# Binding an acidic, tryptophan-bearing face of a DUF2513 domain protein

The site examined here sets two chemical demands at once. An exposed tryptophan and its aliphatic neighbors call for nonpolar cover, while the carboxylates around them call for polar or positively charged partners. A binder has to meet both demands across one small surface.

The target was a DUF2513 domain-containing protein from Oceanithermus sp., and the binder was an antibody Fv with a heavy chain (HC) and a light chain (LC). Both the structures and the verdicts on binding were computed; nothing was measured.

Target sequence: MELDWELFNSILKRVESMPPGDWLQLDDPLEVEHALLLRDGGLVELLDVSTHDGKAVVIKRLTLQGHNYLNHIRNETVYRKLKEYVAQSGGRFAFDVILALAKKYALGLMS

Starting design: VH: EVQLVESGGGLVQPGGSLRLSCAASGFTFSGYTMSWVRQAPGKGLEWVSVIFVTGNTNYADSVKGRFTISRHNSKNTLYLQMNSLRAEDTAVYYCARLNNTLDVWGQGTTVTVSS VL: DIVMTQSPSFLSASVGDRVTITCRASQGVHEYNLAWYQQKPGKAPKLLIYAVDKLQSGVPSRFSGSGSGTEFTLTISSLQPEDFATYYCQQYSPGGRHTFGQGTKLEIK

Predicted starting complex, target first:
């Protein structure tokens, strides 16, 4: 399965838009795998609600790191630079590098 | 206000085809998984098909290979293409929005398959 | 697939009565995936309860849900005339699959 940077961003934005106390359930295999990677990267908190019929997850909230990442990519310059990085990688990016670059580009704009 | 409005139902002969539409309003359509659920006369509710945000789809075994769910996000419209219709497909067809559960339903459109 | 079985299938009660409808699953159902719907004749189903015990917006507080594992209940604490309807439990399985109980038809005496 190839990673989709815009799918990561879409999932994070959907979680951000939830009212307090709500959750986002995902059970499309592509979305589930991306959500698990977001959990592993420290961007979301989720519960595994899989059954013997298939995998599913419930995302409860963004972590602080998840919120910070979304705030960084709201800046169009940061987003564009990340998009260029993803395009130059031929779609083979490391998400931990995306997180580091988002912060780096955001800090660069402060100067 | 969130609304779903189905259309395209009617009378059709066995083996025929029919396309249902569901117009969505009051929410960001492209951000939600959408489902079709049907109810035969005097019977309970039966799930038919789902289309995810990603465009992936799934179907009940009873309709797999005959029905195709699709969506046109810029038109806020969900579709169900029904081919090779059978008498047992006679039902009211509902579209519904999945927001962790089926929280918004349309009024339904009636499909009658009869010779 | 998970089979959802409701009891009773048919129930007659008076205004003011406490009514309980039970739903049993053939396998364990995660609490996030269990909901209850009300359907009046000629109308679309309406979501009442989601995640076992959470009331949908606009649903009167006389409706409540409980349960876990394979057994779940819908309770109407004081039945009103407008509560005449068929009630469905529903579980959600991965892959977008929904399974509904056969329904409980509630008639008001």
């Amino acid at each position: 399965m190839e990673l989709d940077w815009e799918l990561f961003n879409s999932i994070l934005k959907r979680v951000e838009s939830m009212p307090p106390g709500d959750w986002l359930q995902l059970d499309d295999p592509l979305e589930v795998e991306h959500a698990l990677l977001l959990r592993d990267g420290g961007l979301v908190e989720l519960l595994d609600v899989s059954t013997h019929d298939g995998k599913a997850v419930v995302i409860k909230r963004l972590t602080l790191q998840g919120h910070n990442y979304l705030n960084h990519i709201r800046n169009e310059t940061v987003y564009r630079k990340l998009k260029e990085y993803v395009a130059q990688s031929g779609g083979r990016f490391a998400f931990d590098v995306i997180l580091a670059l988002a912060k780096k580009y955001a800090l660069g704009l402060m100067s | 206000e969130v609304q779903l409005v189905e259309s395209g139902g009617g009378l059709v002969q066995p083996g025929g085809s029919l396309r249902l539409s569901c117009a969505a309003s009051g929410f960001t359509f492209s951000g939600y998984t959408m489902s079709w659920v049907r109810q035969a006369p005097g019977k309970g509710l039966e799930w038919v098909s789902v289309i995810f945000v990603t465009g992936n789809t799934n179907y009940a075994d009873s309709v797999k290979g005959r029905f195709t769910i699709s969506r046109h996000n810029s038109k806020n419209t969900l579709y169900l293409q029904m081919n090779s219709l059978r008498a047992e497909d006679t039902a009211v067809y509902y579209c519904a929005r999945l927001n962790n559960t089926l929280d918004v339903w349309g009024q339904g459109t009636t499909v009658t398959v009869s010779s | 697939d998970i089979v959802m079985t409701q009891s009773p299938s048919f129930l007659s009660a008076s205004v003011g009565d406490r009514v309980t409808i039970t739903c049993r699953a053939s396998q364990g159902v995660h609490e996030y995936n269990l909901a209850w719907y009300q359907q009046k004749p000629g109308k679309a189903p309406k979501l009442l309860i989601y995640a076992v015990d959470k009331l949908q917006s606009g649903v009167p507080s006389r409706f409540s849900g409980s349960g876990s594992g394979t057994e779940f209940t819908l309770t109407i604490s004081s039945l009103q005339p407008e509560d005449f309807a068929t009630y469905y439990c529903q579980q959600y399985s991965p892959g977008g699959r929904h399974t509904f109980g056969q329904g409980t038809k509630l008639e008001i005496k």

Numbering runs sequentially along each chain. On the target, Trp23, Leu47 and Val58 formed the nonpolar part of the site. Asp27, Asp28, Glu31 and Asp53 supplied negative charge, and Arg14, Lys55 and Lys60 supplied positive charge. In each round, changes were made to the best design so far.

## Heavy-chain loops CDR-H2 and CDR-H3

The first round combined HC Phe52Lys in CDR-H2 with HC Asn100Met in CDR-H3. Phe52 had lain against target Asp27 and Asp28. Asn100 had touched target Trp23, and its side chain had hydrogen-bonded to the backbone of target Trp23 and Gln25. When both changes were put into the binder, predicted affinity for the target fell by a large margin, and the starting design was kept. The model could not place either new side chain reliably, so the contacts offer no explanation, and the two effects could not be separated.

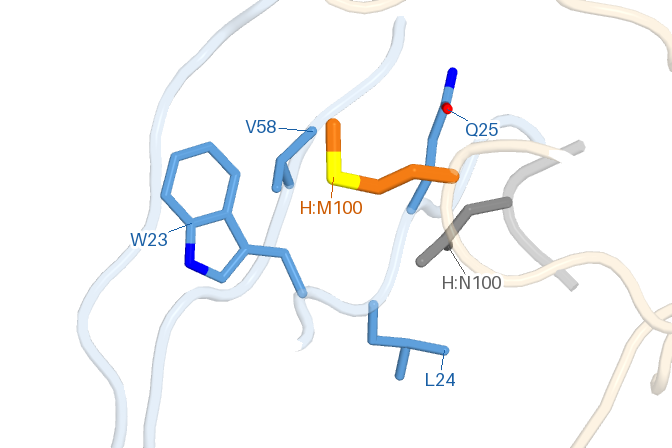
HC Asn100Met in close-up, with the old side chain in gray, the new one in orange and target residues Trp23, Leu24, Gln25 and Val58 in blue. Only one of the repeated predictions is pictured each time, with dashes for its possible hydrogen bonds; the text counts only contacts that most of the models share.

The next round made HC Phe52Lys alone, again replacing the aromatic ring beside target Asp27 and Asp28. Once it was introduced, the binder became, by prediction, a much weaker one, and the change was dropped. Lys52 did form a salt bridge with target Asp27 and rested against Asp28, but contacts elsewhere thinned, including that of LC Tyr32 with target Leu47. The new charge pair probably did not repay the loss of the broad aromatic surface.

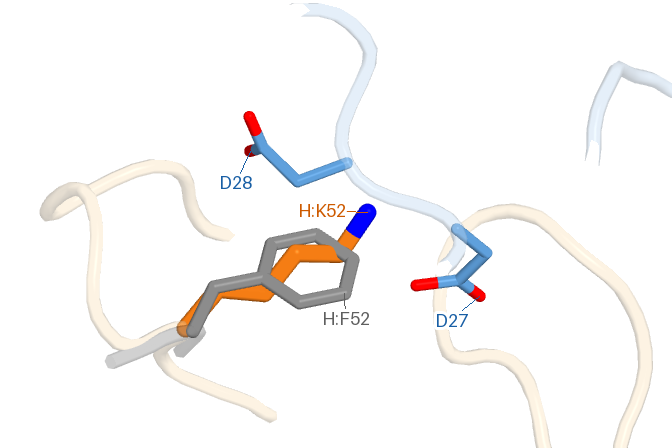
HC Phe52Lys in close-up, with target residues Asp27 and Asp28.

## Light-chain loop CDR-L1

LC Asn33Gln lengthened a CDR-L1 side chain by one methylene group and kept its amide. Asn33 had hydrogen-bonded to target Gln25. Against the best design so far, the change likely won on binding, and it was carried forward. The Gln33 side chain hydrogen-bonded instead to the backbone of target Val49. The longer reach may have given the amide a better partner.

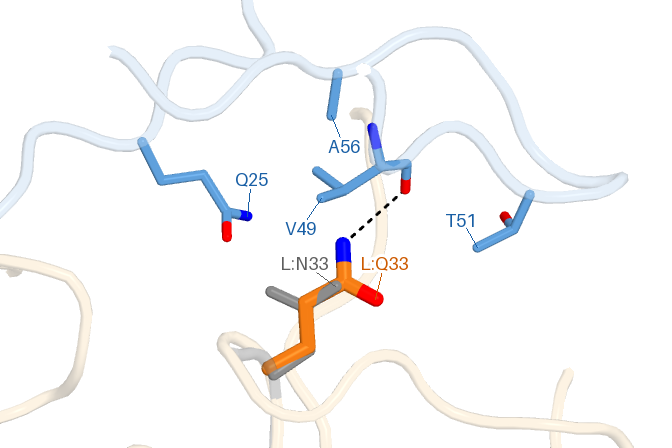
LC Asn33Gln in close-up, with target residues Gln25, Val49, Thr51 and Ala56.

## Heavy-chain loops, including CDR-H1

This round paired HC Val53Thr in CDR-H2 with HC Asn100Ala in CDR-H3. Val53 had made only marginal contact with target Arg14 and Glu31, whereas Asn100 still held the backbone of target Trp23 and Gln25. Versus the best design so far, the pair was predicted to bind far worse, and neither change was kept. Thr53 gained a hydrogen bond to target Glu31, while Ala100 kept only contact with target Gln25. Alanine cannot make side-chain hydrogen bonds, which may account for much of the loss, although the round did not test the two changes apart.

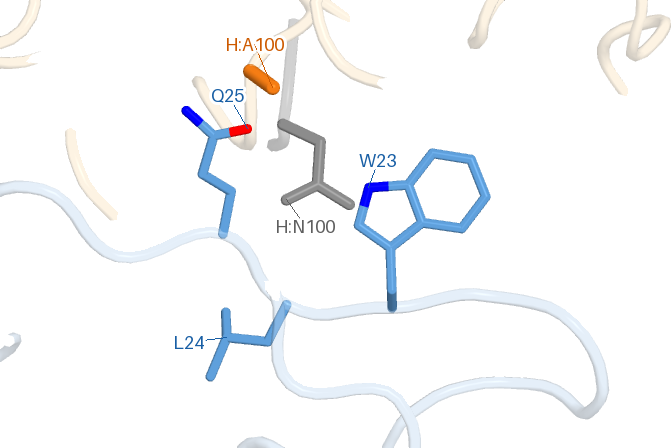
HC Asn100Ala in close-up, with target residues Trp23, Leu24 and Gln25.

HC Gly31Asp placed a carboxylate in CDR-H1, where Gly31 had only grazed target Arg14. As for this variant, the binder was predicted to end up binding about as well as before, so the best design stayed unchanged. Asp31 came no closer to Arg14 than glycine had. The opposite charges apparently sat too far apart to matter much.

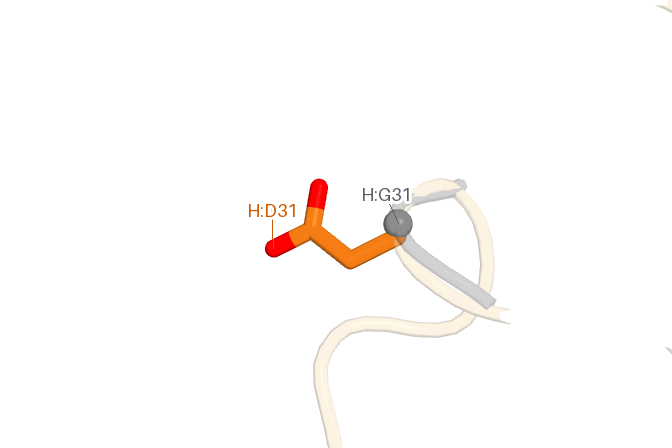
HC Gly31Asp in close-up, with no target residue near enough to be drawn.

## Light-chain loop CDR-L3 at Asp27

LC Gly95Lys and LC Gly96Leu replaced neighboring glycines in CDR-L3. Both glycines had used their backbones to hydrogen-bond with target Asp27. For the double variant, binding was expected to be weaker than that of the best design so far, and both glycines were retained. Lys95 only skimmed target Asp27 and Asp53, and Leu96 lay against Asp27 without a hydrogen bond. Side chains at these positions may have kept the loop's backbone from its polar partner, but the round does not show which change mattered more.

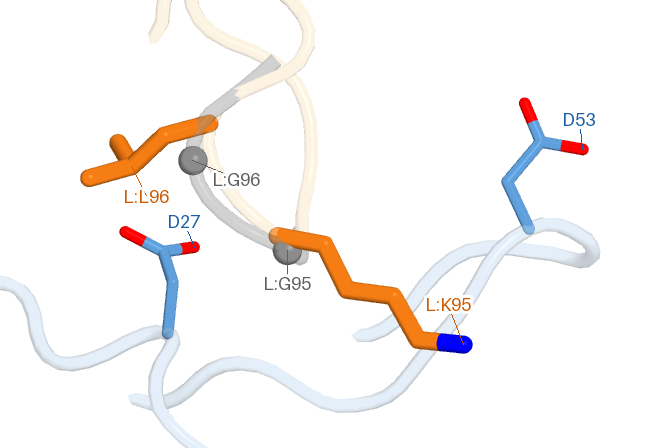
LC Gly95Lys and LC Gly96Leu in close-up, with target residues Asp27 and Asp53.

LC Tyr92Arg changed another CDR-L3 residue facing the same aspartate. Tyr92 had lain against target Gln25 and Asp27 and had hydrogen-bonded to Asp27. When arginine was put into the binder, predicted affinity for the target rose, and the change was carried forward. Arg92 kept its contact with target Gln25 and formed a salt bridge with Asp27, although a backbone hydrogen bond from LC Gly95 to Asp27 disappeared. Pairing a positive side chain with the carboxylate is the likely source of the gain.

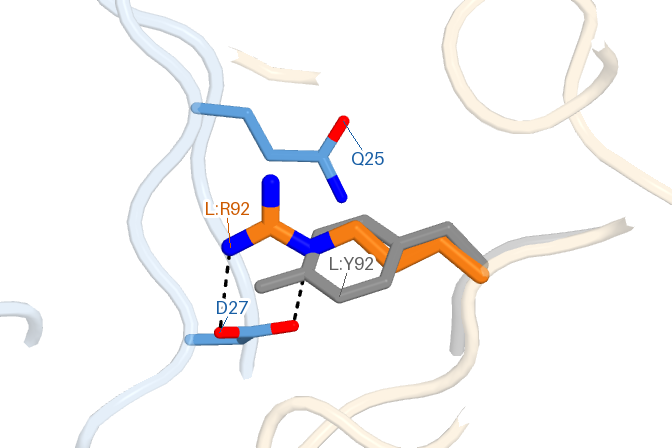
LC Tyr92Arg in close-up, with target residues Gln25 and Asp27.

## Heavy-chain loop CDR-H1

HC Thr33Ala removed a hydroxyl group from a CDR-H1 residue that had no steady contact with the target. Once it was introduced, the binder became neither tighter nor weaker by prediction, and Thr33 stayed. Ala33 made no steady target contact either, which fits the small effect.

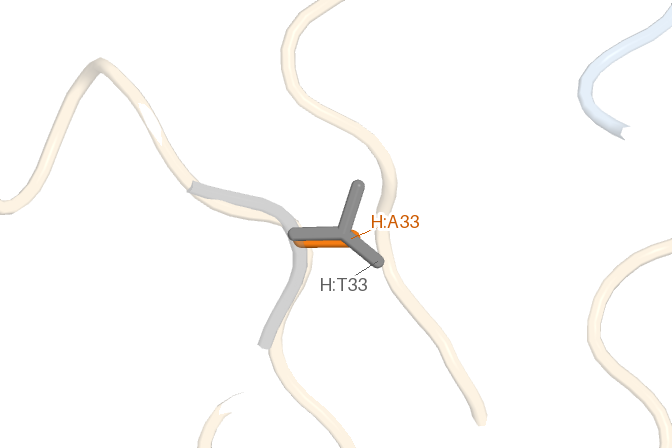
HC Thr33Ala in close-up, with no target residue near enough to be drawn.

## Light-chain loops CDR-L1 and CDR-L3

The next round joined LC Glu31Lys in CDR-L1 to LC Ser93Asn in CDR-L3. Glu31 had made no steady contact with the target, and Ser93 had only brushed target Asp27. Against the best design so far, the pair likely won on binding, and both changes were carried forward. Direct contacts do not explain the result: Lys31 had no steady partner, and Asn93 touched Asp27 as lightly as serine had. Exchanging a negative charge for a positive one near an acidic site may have helped, but the gain cannot be assigned to either change.

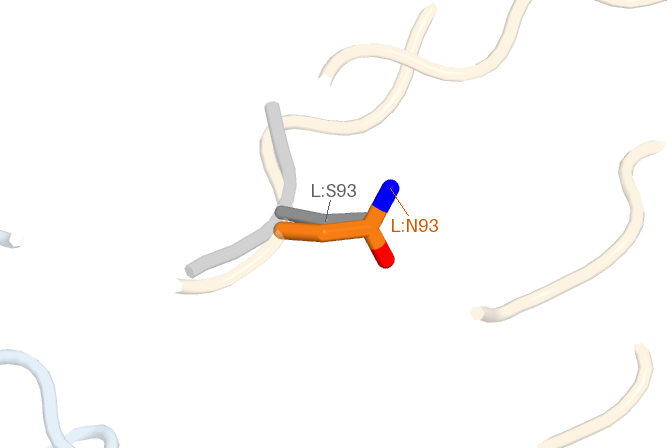
LC Ser93Asn in close-up, with no target residue near enough to be drawn.

LC Tyr32Phe was then combined with LC Gly96Pro. Tyr32, in CDR-L1, had covered target Trp23, Leu47 and Val58 and had hydrogen-bonded to Lys60. Gly96 had hydrogen-bonded to target Asp27 through its backbone. Versus the best design so far, the pair was predicted to bind worse, and neither change was kept. Phe32 preserved the nonpolar contacts but lost the hydrogen bond to Lys60, and Pro96 lost the one to Asp27. These missing polar contacts may explain the decline, with the share of each unresolved.

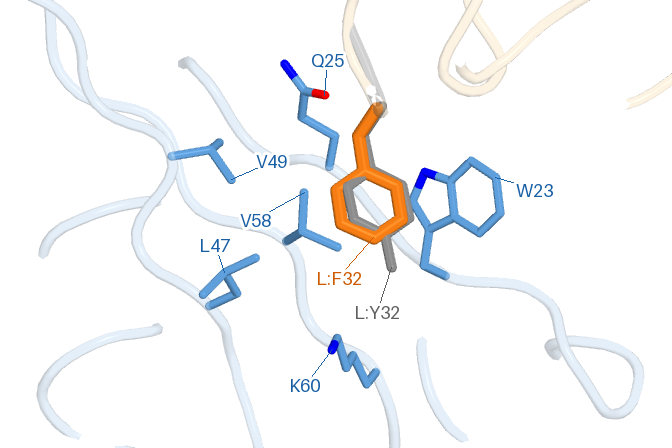
LC Tyr32Phe in close-up, with target residues Trp23, Gln25, Leu47, Val49, Val58 and Lys60.

Another pair joined LC Tyr32Val to LC Pro94Thr. Tyr32 had the contacts just described, and Pro94, in CDR-L3, had rested against target Thr51, Gly54 and Lys55. As for this variant, the binder was predicted to end up binding worse, and both original residues stayed. Val32 still met target Trp23 and Val58 but no longer reached Leu47 or Lys60, while Thr94 lost Thr51. The smaller, nonpolar valine could not replace tyrosine's ring and hydroxyl, a plausible cause that the paired design leaves unproven.

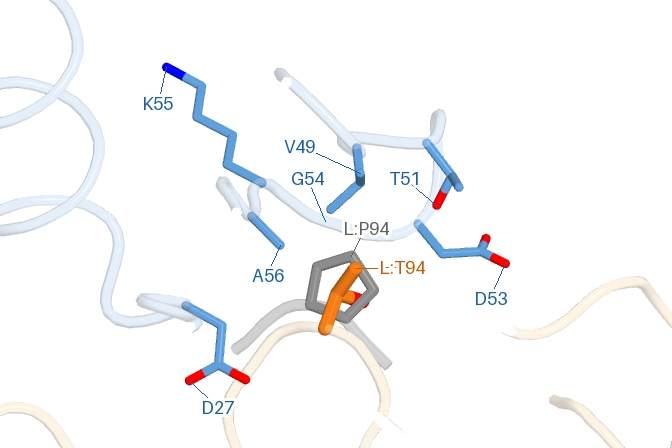
LC Pro94Thr in close-up, with target residues Asp27, Val49, Thr51, Asp53, Gly54, Lys55 and Ala56.

LC Gly96Lys tested the second glycine of CDR-L3 alone, at the backbone hydrogen bond to target Asp27. For this variant, binding was expected to be weaker than that of the best design so far, so Gly96 was kept. Lys96 only skimmed target Asp53, and the hydrogen bond to Asp27 was gone. A positive charge near these acids apparently did not make up for that lost contact.

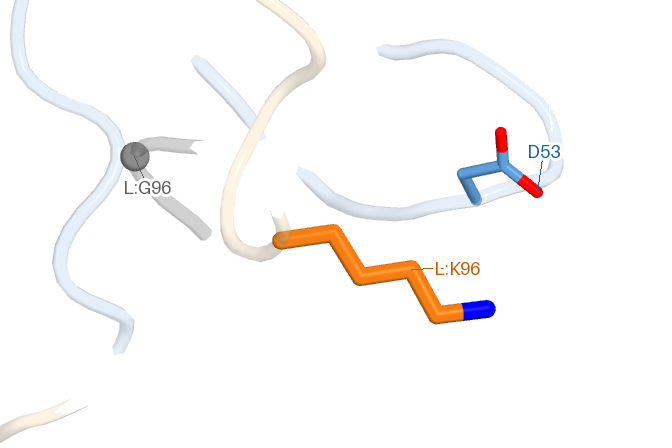
LC Gly96Lys in close-up, with the old binder laid onto the new pose and target residue Asp53.

## Light-chain surface around Trp23 and His52

LC Tyr50Ala shortened a framework side chain next to CDR-L2 that had lain against target Trp23. When it was put into the binder, predicted affinity for the target held, and Tyr50 stayed. Ala50 scarcely met Trp23, but LC Tyr32 gained contact with target Lys60 and HC Thr54 gained contact with Asp28. Those small gains may have offset the lost aromatic contact.

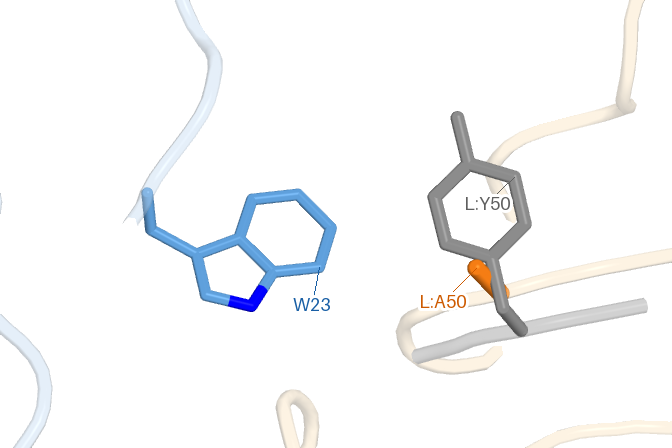
LC Tyr50Ala in close-up, with target residue Trp23.

LC Tyr50Ile and LC Ala51Ile were introduced together, both at residues touching target Trp23. Once they were in place, the binder became neither tighter nor weaker by prediction, and the original pair was retained. Both isoleucines stayed against Trp23, while LC Lys54 lost its contact there. One nonpolar surface had probably stood in for another.

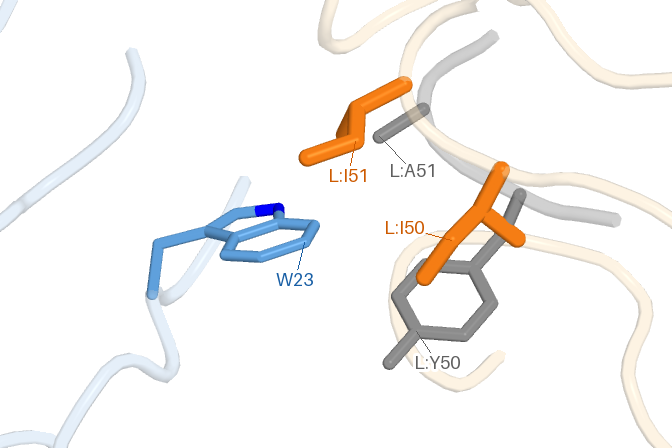
LC Tyr50Ile and LC Ala51Ile in close-up, with target residue Trp23.

LC Gln27His changed a CDR-L1 residue that had hydrogen-bonded to target His52. Against the best design so far, it likely tied on binding, and Gln27 was kept. His27 lay against His52 without the hydrogen bond. The new ring contact may have balanced the lost polar one.

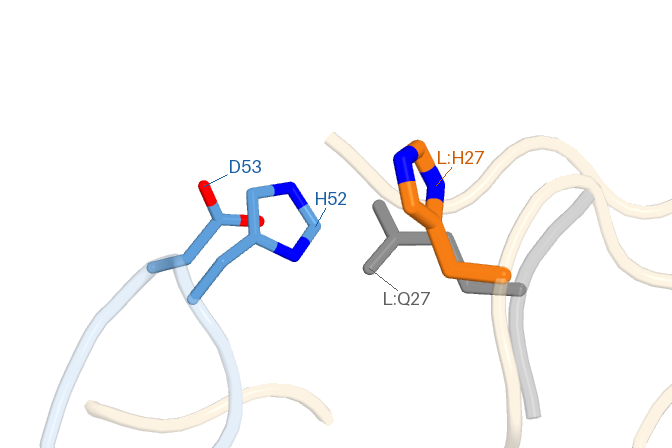
LC Gln27His in close-up, with target residues His52 and Asp53.

## The final design

The overall best design carried LC Asn33Gln, LC Tyr92Arg, LC Glu31Lys and LC Ser93Asn, with the heavy chain unchanged. It was predicted to bind far better than the starting design.

Final design: VH: EVQLVESGGGLVQPGGSLRLSCAASGFTFSGYTMSWVRQAPGKGLEWVSVIFVTGNTNYADSVKGRFTISRHNSKNTLYLQMNSLRAEDTAVYYCARLNNTLDVWGQGTTVTVSS VL: DIVMTQSPSFLSASVGDRVTITCRASQGVHKYQLAWYQQKPGKAPKLLIYAVDKLQSGVPSRFSGSGSGTEFTLTISSLQPEDFATYYCQQRNPGGRHTFGQGTKLEIK

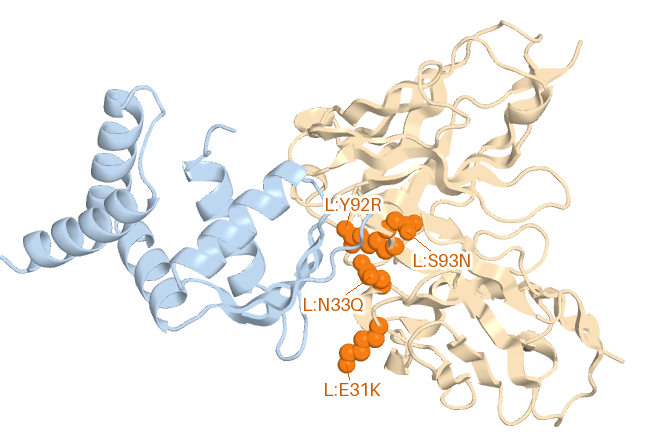
The whole final complex, with the target in pale blue, the binder in pale orange and the side chains that differ from the start as orange spheres.

## What this target wants from a binder

The predictions favor an aromatic residue at HC 52, beside target Asp27 and Asp28; lysine there was much worse even when tested alone. They also favor keeping Asn at HC 100, where the side chain can hydrogen-bond to the target backbone. Both replacements came with a second change, so that lesson is less certain.

On the light chain, the predictions favor Arg at 92 to pair with target Asp27, and Gln at 33 to reach the backbone near Val49. Gly96 is best left alone: lysine weakened predicted binding by itself, and leucine and proline did so in company. Gly95 probably deserves the same care, though it was changed only together with Gly96. Tyr32 appears valuable for joining nonpolar cover to a hydrogen bond with Lys60, but it too was tested only in pairs. Lys31 and Asn93 helped as a pair, for reasons the contacts do not settle.

Other positions looked tolerant. HC 31 and HC 33 accepted the changes tried with little effect, as did LC 27 and LC 50; LC 51 accepted isoleucine alongside the change at 50. The main thing to avoid is treating the acidic patch as a reason to add positive charge anywhere. Arginine was favored at LC 92, but lysine was not at HC 52 or LC 96, where it displaced a contact the design already had.